The binder covers a mixed surface on an Acinetobacter lipoprotein: a largely hydrophobic patch of strands, a neighbouring loop with prolines and tyrosines, a helix bearing positive charges, and a valine-rich tail. The starting design is a 91-residue minibinder that lays its second helix across this surface. All structures and binding outcomes here come from computer prediction, and none has been measured.

Target sequence: MKLTQKIYICFLSLILSGCYTTQFLTEPNYPTEAALVANAYENGLSADIDISYEQAFNHLKQAYQQCVAFTTEEDLVYSDNRLEEHLEMGTIFIKVYPNQFLQKTLVEGLTDHKTRITLFLPRAYPYAQSRFKRDLIRALGQDPECNIGVVVPVKN

Starting binder sequence: DEFELLEFRVGKKTEVRIEPEDDKYFELSIRYGDKEKTGRVPKTLEALNEAVEEMLRELIEDKKEFENTLVDVFDTLYFLDKAREVRKRRN

Here is the predicted structure of the unmutated complex.
């Protein structure tokens, strides 16, 4: 076998399919905020960004309402939020009607220009790190494009 | 039959369509602008997510757009699956 064929074969080694473990294991029902937090992927993902907490909160609230929450004829996934100005803190949830918690995002003012974002996702959520990276960009107001989640269920 | 026909948009250019083909397979279609990919996918969410990633990687050249689109599709599928589970428990 020619040397060039050996080199070519080495470079053409099959790229193994990514070991991207998508987990669809049955997971606990999270009827409370505390249950979600106690079972969150890596106990929550956290980072500090250079923006005020109010701006980060407003950017994330808008992004979640436009990009993550959706309504079909039979299902409601909605965002619910609170702002506690005396604590310089905001909280945003993604919930399934009537009361299953699927996500918590905590927005904590550190200084006038620095905010800590913490994202709690269920342990079984796929690609939590990529979602967190996306949410940091959303919080900075630097992700203007957003899906309009139109889900059209088919009649059975 | 955990999934029914689903059709949704992601961003301005991407549409995802999932049809129940038979007892074992979905037909997954993803359109990106003028381009489209279609394939038969085993009826598991794991196989569906893998097929979505492969199709989006072939359809979307821009790395940032690919990653954002992938996250948005996975968000929609995950949260919709959870919403359907909650609905089934209520009924």
């Amino acid at each position: 076998m020619k040397l060039t064929q050996k080199i070519y074969i080495c470079f053409l080694s099959l790229i193994l399919s990514g070991c991207y473990t998508t987990q669809f294991l049955t997971e606990p029902n999270y009827p409370t905020e505390a249950a979600l937090v106690a079972n969150a992927y890596e106990n929550g993902l956290s980072a500090d960004i250079d923006i005020s907490y109010e701006q980060a909160f407003n950017h994330l609230k808008q992004a979640y309402q436009q990009c993550v929450a959706f309504t079909t004829e039979e299902d409601l996934v909605y965002s619910d939020n609170r702002l506690e100005e005396h604590l310089e803190m905001g909280t945003i949830f993604i919930k399934v009607y009537p009361n299953q918690f699927l996500q918590k995002t905590l927005v904590e003012g550190l200084t006038d220009h620095k905010t800590r974002i913490t994202l709690f996702l269920p342990r079984a959520y796929p690609y939590a790190q990529s979602r967190f990276k996306r949410d940091l960009i959303r919080a900075l107001g630097q992700d203007p494009e957003c899906n309009i989640g139109v889900v059209v269920p088919v009649k059975n | 039959d955990e999934f029914e026909l689903l059709e949704f948009r992601v961003g301005k250019k991407t549409e995802v369509r999932i049809e129940p083909e038979d007892d074992k397979y979905f037909e997954l279609s993803i359109r990106y602008g003028d381009k489209e990919k279609t394939g038969r996918v085993p009826k598991t969410l794991e196989a569906l997510n893998e097929a979505v990633e492969e199709m989006l990687r072939e359809l979307i050249e821009d790395k940032k757009e690919f990653e954002n689109t992938l996250v948005d599709v996975f968000d929609t599928l995950y949260f919709l699956d959870k919403a359907r589970e909650v609905r089934k428990r209520r009924n």

Each mutant carries substitutions in the binder and is compared with the template, the best design up to that point.

What happens with F8M in the first strand and F79Y in the second helix? The mutant is level with the template in silico. Y79 keeps the phenylalanine's packing against the target's V68, F70, V77, I94 and L102, and its hydroxyl adds a hydrogen bond to Q103. M8, like F8, only grazes the target's tail. The extra bond may merely repay the cost of burying a polar group.

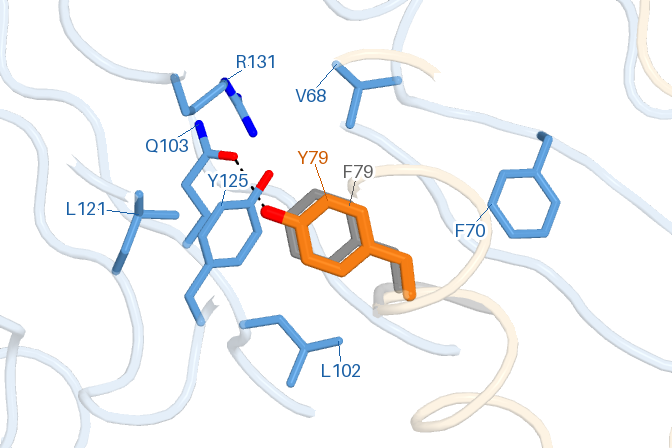
F79Y beside target V68, F70, L102 and Q103, with the old side chain gray, the new one orange and the target's residues blue. Throughout, dashed lines are the polar contacts of just the one model drawn; the text goes by what most predictions agree on, which may be fewer bonds.

How does F79L fare, paired with E46H in the first helix? In silico it makes no real difference. The binder shifts, and the smaller leucine still meets the target's F70, V77 and L102 but loses V68 and I94. Position 46 has no lasting contact in either form. The hydrophobic patch apparently accepts an aliphatic side chain as well as a ring.

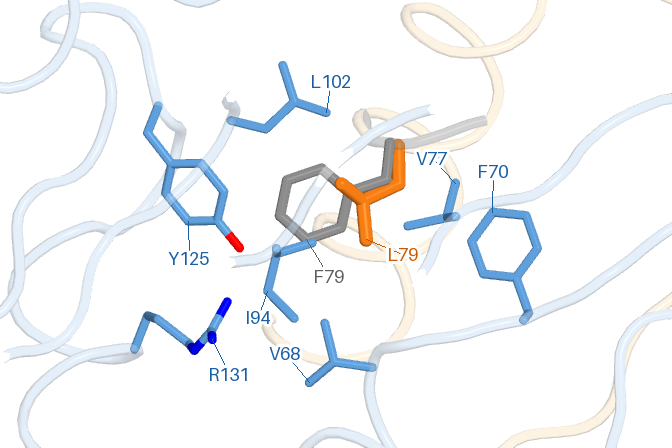
F79L among target V68, F70, V77, I94 and L102.

What about N68R, early in the second helix? This mutant ties with the template in silico. Arginine still rests against the target's R134 and forms a salt bridge with E145, but the backbone hydrogen bond to R134 disappears as the binder moves. The gain and the loss may cancel.

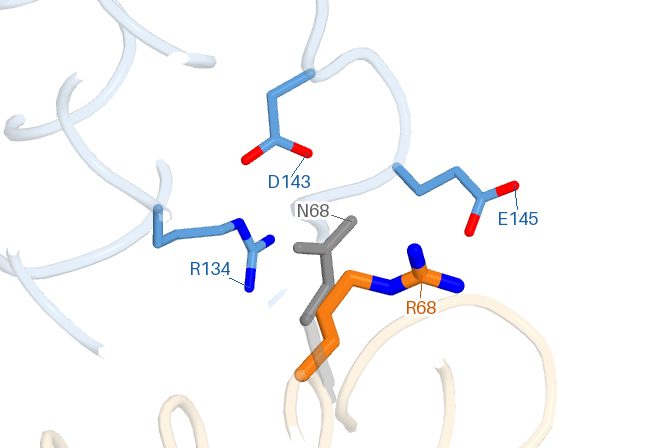
N68R with target R134, D143 and E145.

What does E7H do in the first strand? The in silico result is essentially unchanged. E7 brushes the target's V150, V151 and V152, whereas H7 makes a backbone-to-backbone hydrogen bond with V152. That bond uses no side-chain atoms, so it says little about histidine itself.

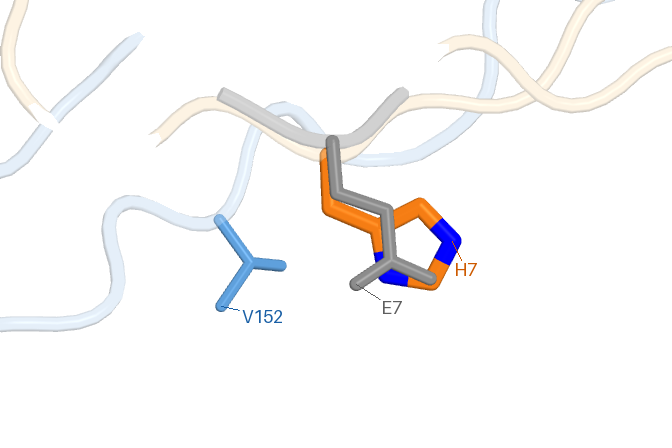
E7H next to target V152.

And Y78F, which removes a hydroxyl from the second helix? It outperforms the template in silico and takes its place. The ring stays against the target's P122 and Y125 while exchanging P126 for A124. The binder resettles: its F74 picks up target P126, its G11 bonds backbone to backbone with target N147, and its K12 forms a salt bridge with target E145. A wholly nonpolar ring probably suits the proline-rich loop, though the benefit could also come from the new position.

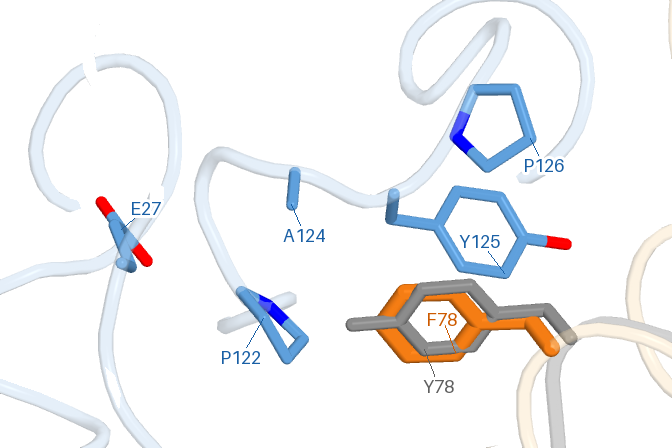
Y78F beside target P122, A124, Y125 and P126.

What comes of E7Q in the first strand with L80M in the second helix? The two designs are about even in silico. E7, which in this template has a backbone bond to the target's V152, gives way to a glutamine that only skims the tail. The bond from binder G11 to target N147 also goes. M80 keeps leucine's contact with target F70 but not D75. These backbone bonds seem to count for little.

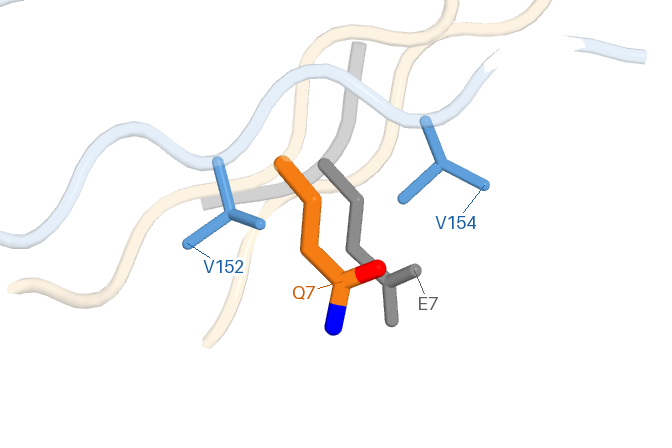
E7Q near target V152 and V154.

How do I60V, in a loop, and T76V, in the second helix, perform together? The mutant outperforms the template in silico and becomes the new one, retaining F78. The contacts do not explain why. Position 60 stays clear of the target, and V76 only grazes target F70, where threonine grazed both F70 and I148. The binder even loses hydrogen bonds from E7 to target V152 and from N68 to target R134, along with K12's salt bridge. Swapping a hydroxyl for a methyl may suit the nonpolar surroundings of position 76, but neither substitution is tested alone.

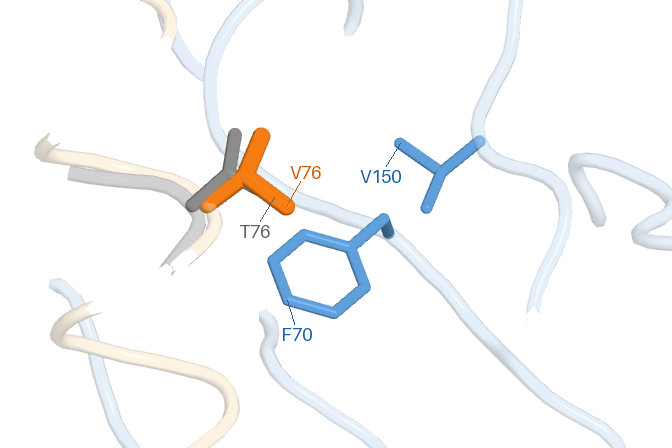
T76V near target F70 and V150, with the old binder laid onto the new pose.

What follows from F3Y near the N-terminus and E19P in the second strand? This pair underperforms the template in silico by a wide margin. Neither original residue holds the target; now Y3 lies against its V151 and P19 brushes its P153. The binder shifts, bringing its D72 and V73 against target I148 and taking its V86 off target Y30. Proline lacks a backbone amide hydrogen and may disrupt the binder's sheet, although either substitution could be responsible.

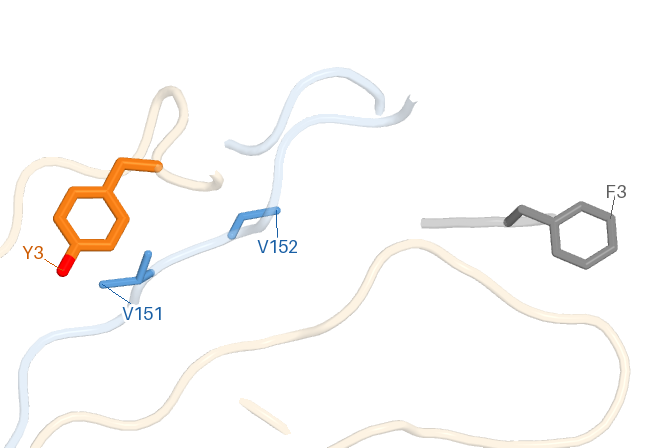
F3Y by target V151 and V152, with the old binder laid onto the new pose.

What is the effect of E21V, also in the second strand? There is hardly any in silico. Neither side chain makes a sustained contact with the target, so removing the charge leaves the interface as it was.

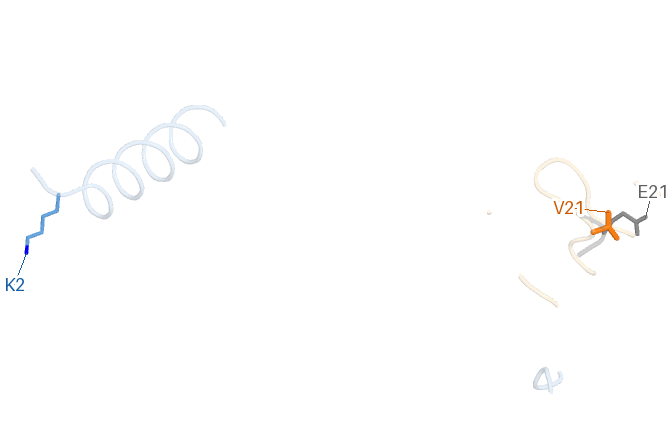
E21V with target K2.

How does A83W, in the second helix, turn out? It underperforms heavily in silico. Alanine fits against the target's D75 and V96, while tryptophan keeps only V96 and the binder is displaced. The helix probably sits too close to the target's strands here to admit so large a ring.

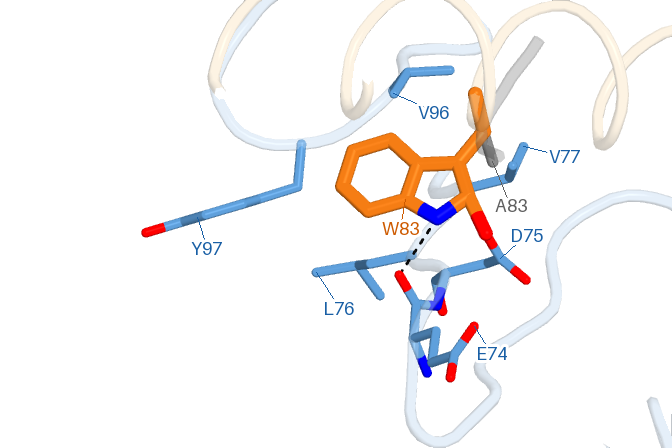
A83W among target E74, D75, V77, V96 and Y97.

What about V86A, one turn further along? The mutant holds even in silico. Valine presses against the target's Y30, V96 and Q100, whereas alanine only just reaches V96, Y97 and Q100. Packing at this edge of the interface appears dispensable.

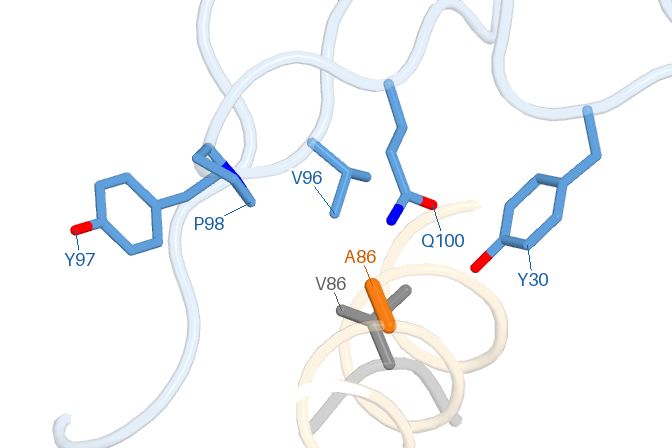
V86A near target Y30, V96, Y97 and Q100.

How does E21L compare? It roughly matches the template in silico. Leucine, like glutamate and valine at this strand position, finds no stable partner on the target, which likely explains the tolerance.

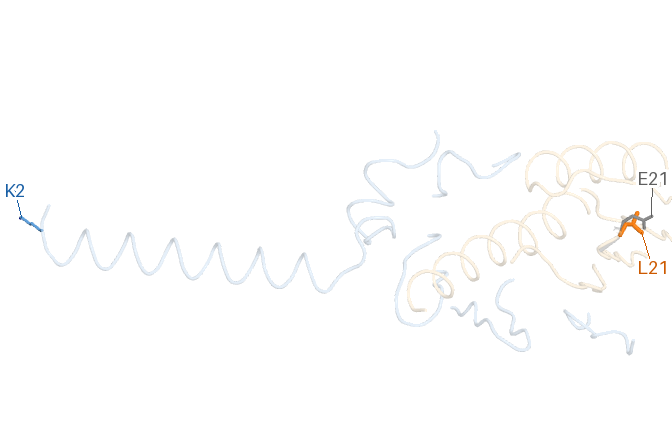
E21L with target K2.

What happens when F74L and R90G are combined in the second helix? The mutant underperforms in silico. L74 still meets the target's P126 and Y127, but G90 gives up arginine's packing on Y97, and the binder shifts. Leucine offers less flat surface to those rings, and glycine can loosen a helix, so either change might account for the decline.

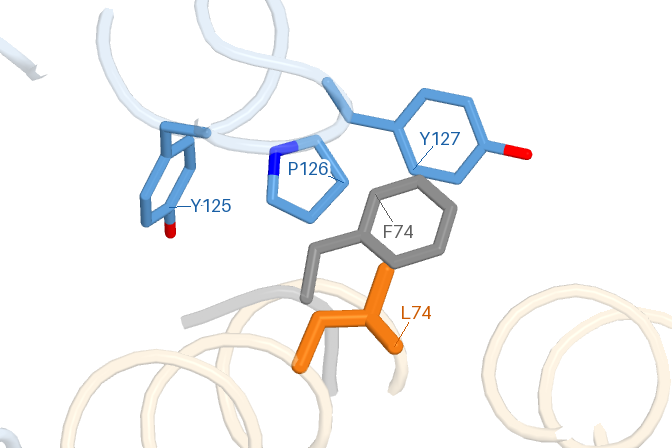
F74L beside target Y125, P126 and Y127.

What does E7F do in the first strand? In silico, it neither outperforms nor underperforms the template. E7 here lies against the target's V151; F7 restores the backbone bond to V152, and binder K12 regains its salt bridge with target E145. As with histidine and glutamine, the side chain seems to matter little.

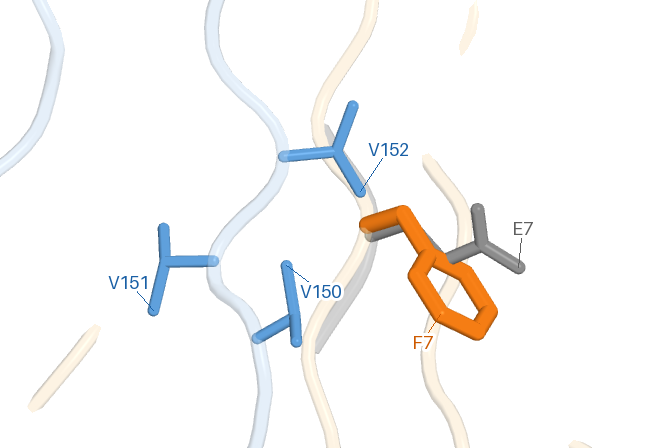
E7F along target V150, V151 and V152.

And R84I, in the second helix? Again the in silico result is about the same. Arginine only brushes the target's D75 and P153, and isoleucine just D75, so there is apparently little to lose by removing the charge.

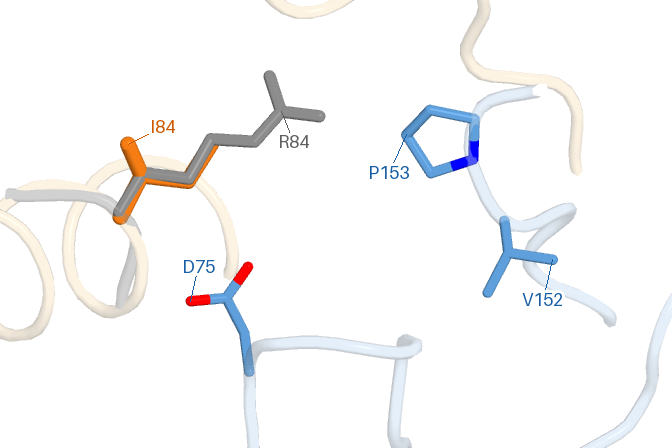
R84I near target D75, V152 and P153.

The best design overall carries Y78F, I60V and T76V. It far outperforms the starting binder in silico, and its interface is predicted with confidence.

Final binder sequence: DEFELLEFRVGKKTEVRIEPEDDKYFELSIRYGDKEKTGRVPKTLEALNEAVEEMLRELVEDKKEFENTLVDVFDVLFFLDKAREVRKRRN

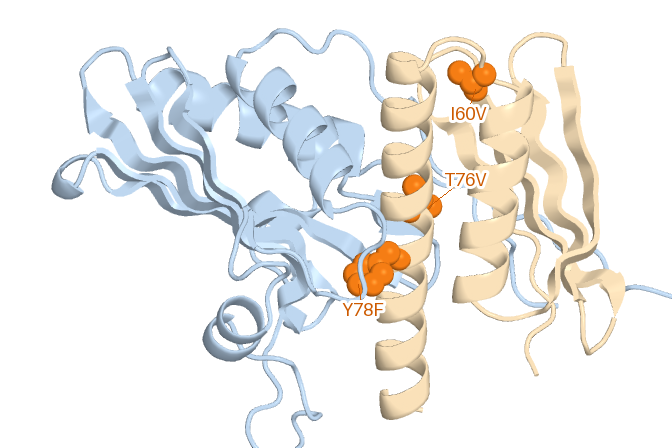
The final complex, with the target pale blue, the binder pale orange and the side chains that differ from the start as orange spheres.

So what does this target want from a binder? The predictions favor a close-fitting helix with a nonpolar centre. Binder position 79 needs to cover the patch around target F70, V77 and L102, and phenylalanine, tyrosine and leucine all appear to serve. Phenylalanine is preferred to tyrosine at 78, against target P122, A124 and Y125, and alanine is strongly preferred to tryptophan at 83. Valines at 60 and 76 are favored as a pair, while F74 and R90 are best kept, since replacing them together is unfavorable.

Around this centre, complementary charges persist from start to finish, though no mutant tests them. Binder D72 pairs with target R134 and R138, binder D75 with target R131, and binder R87 with target E74 and D75.

Binder positions 7, 21, 68, 84 and 86 tolerate the substitutions tried, and an added hydrogen bond or salt bridge at the margins does not reliably improve predicted binding. The changes to avoid are bulk at 83 and, with less certainty about the cause, proline at 19, tyrosine at 3, leucine at 74 and glycine at 90.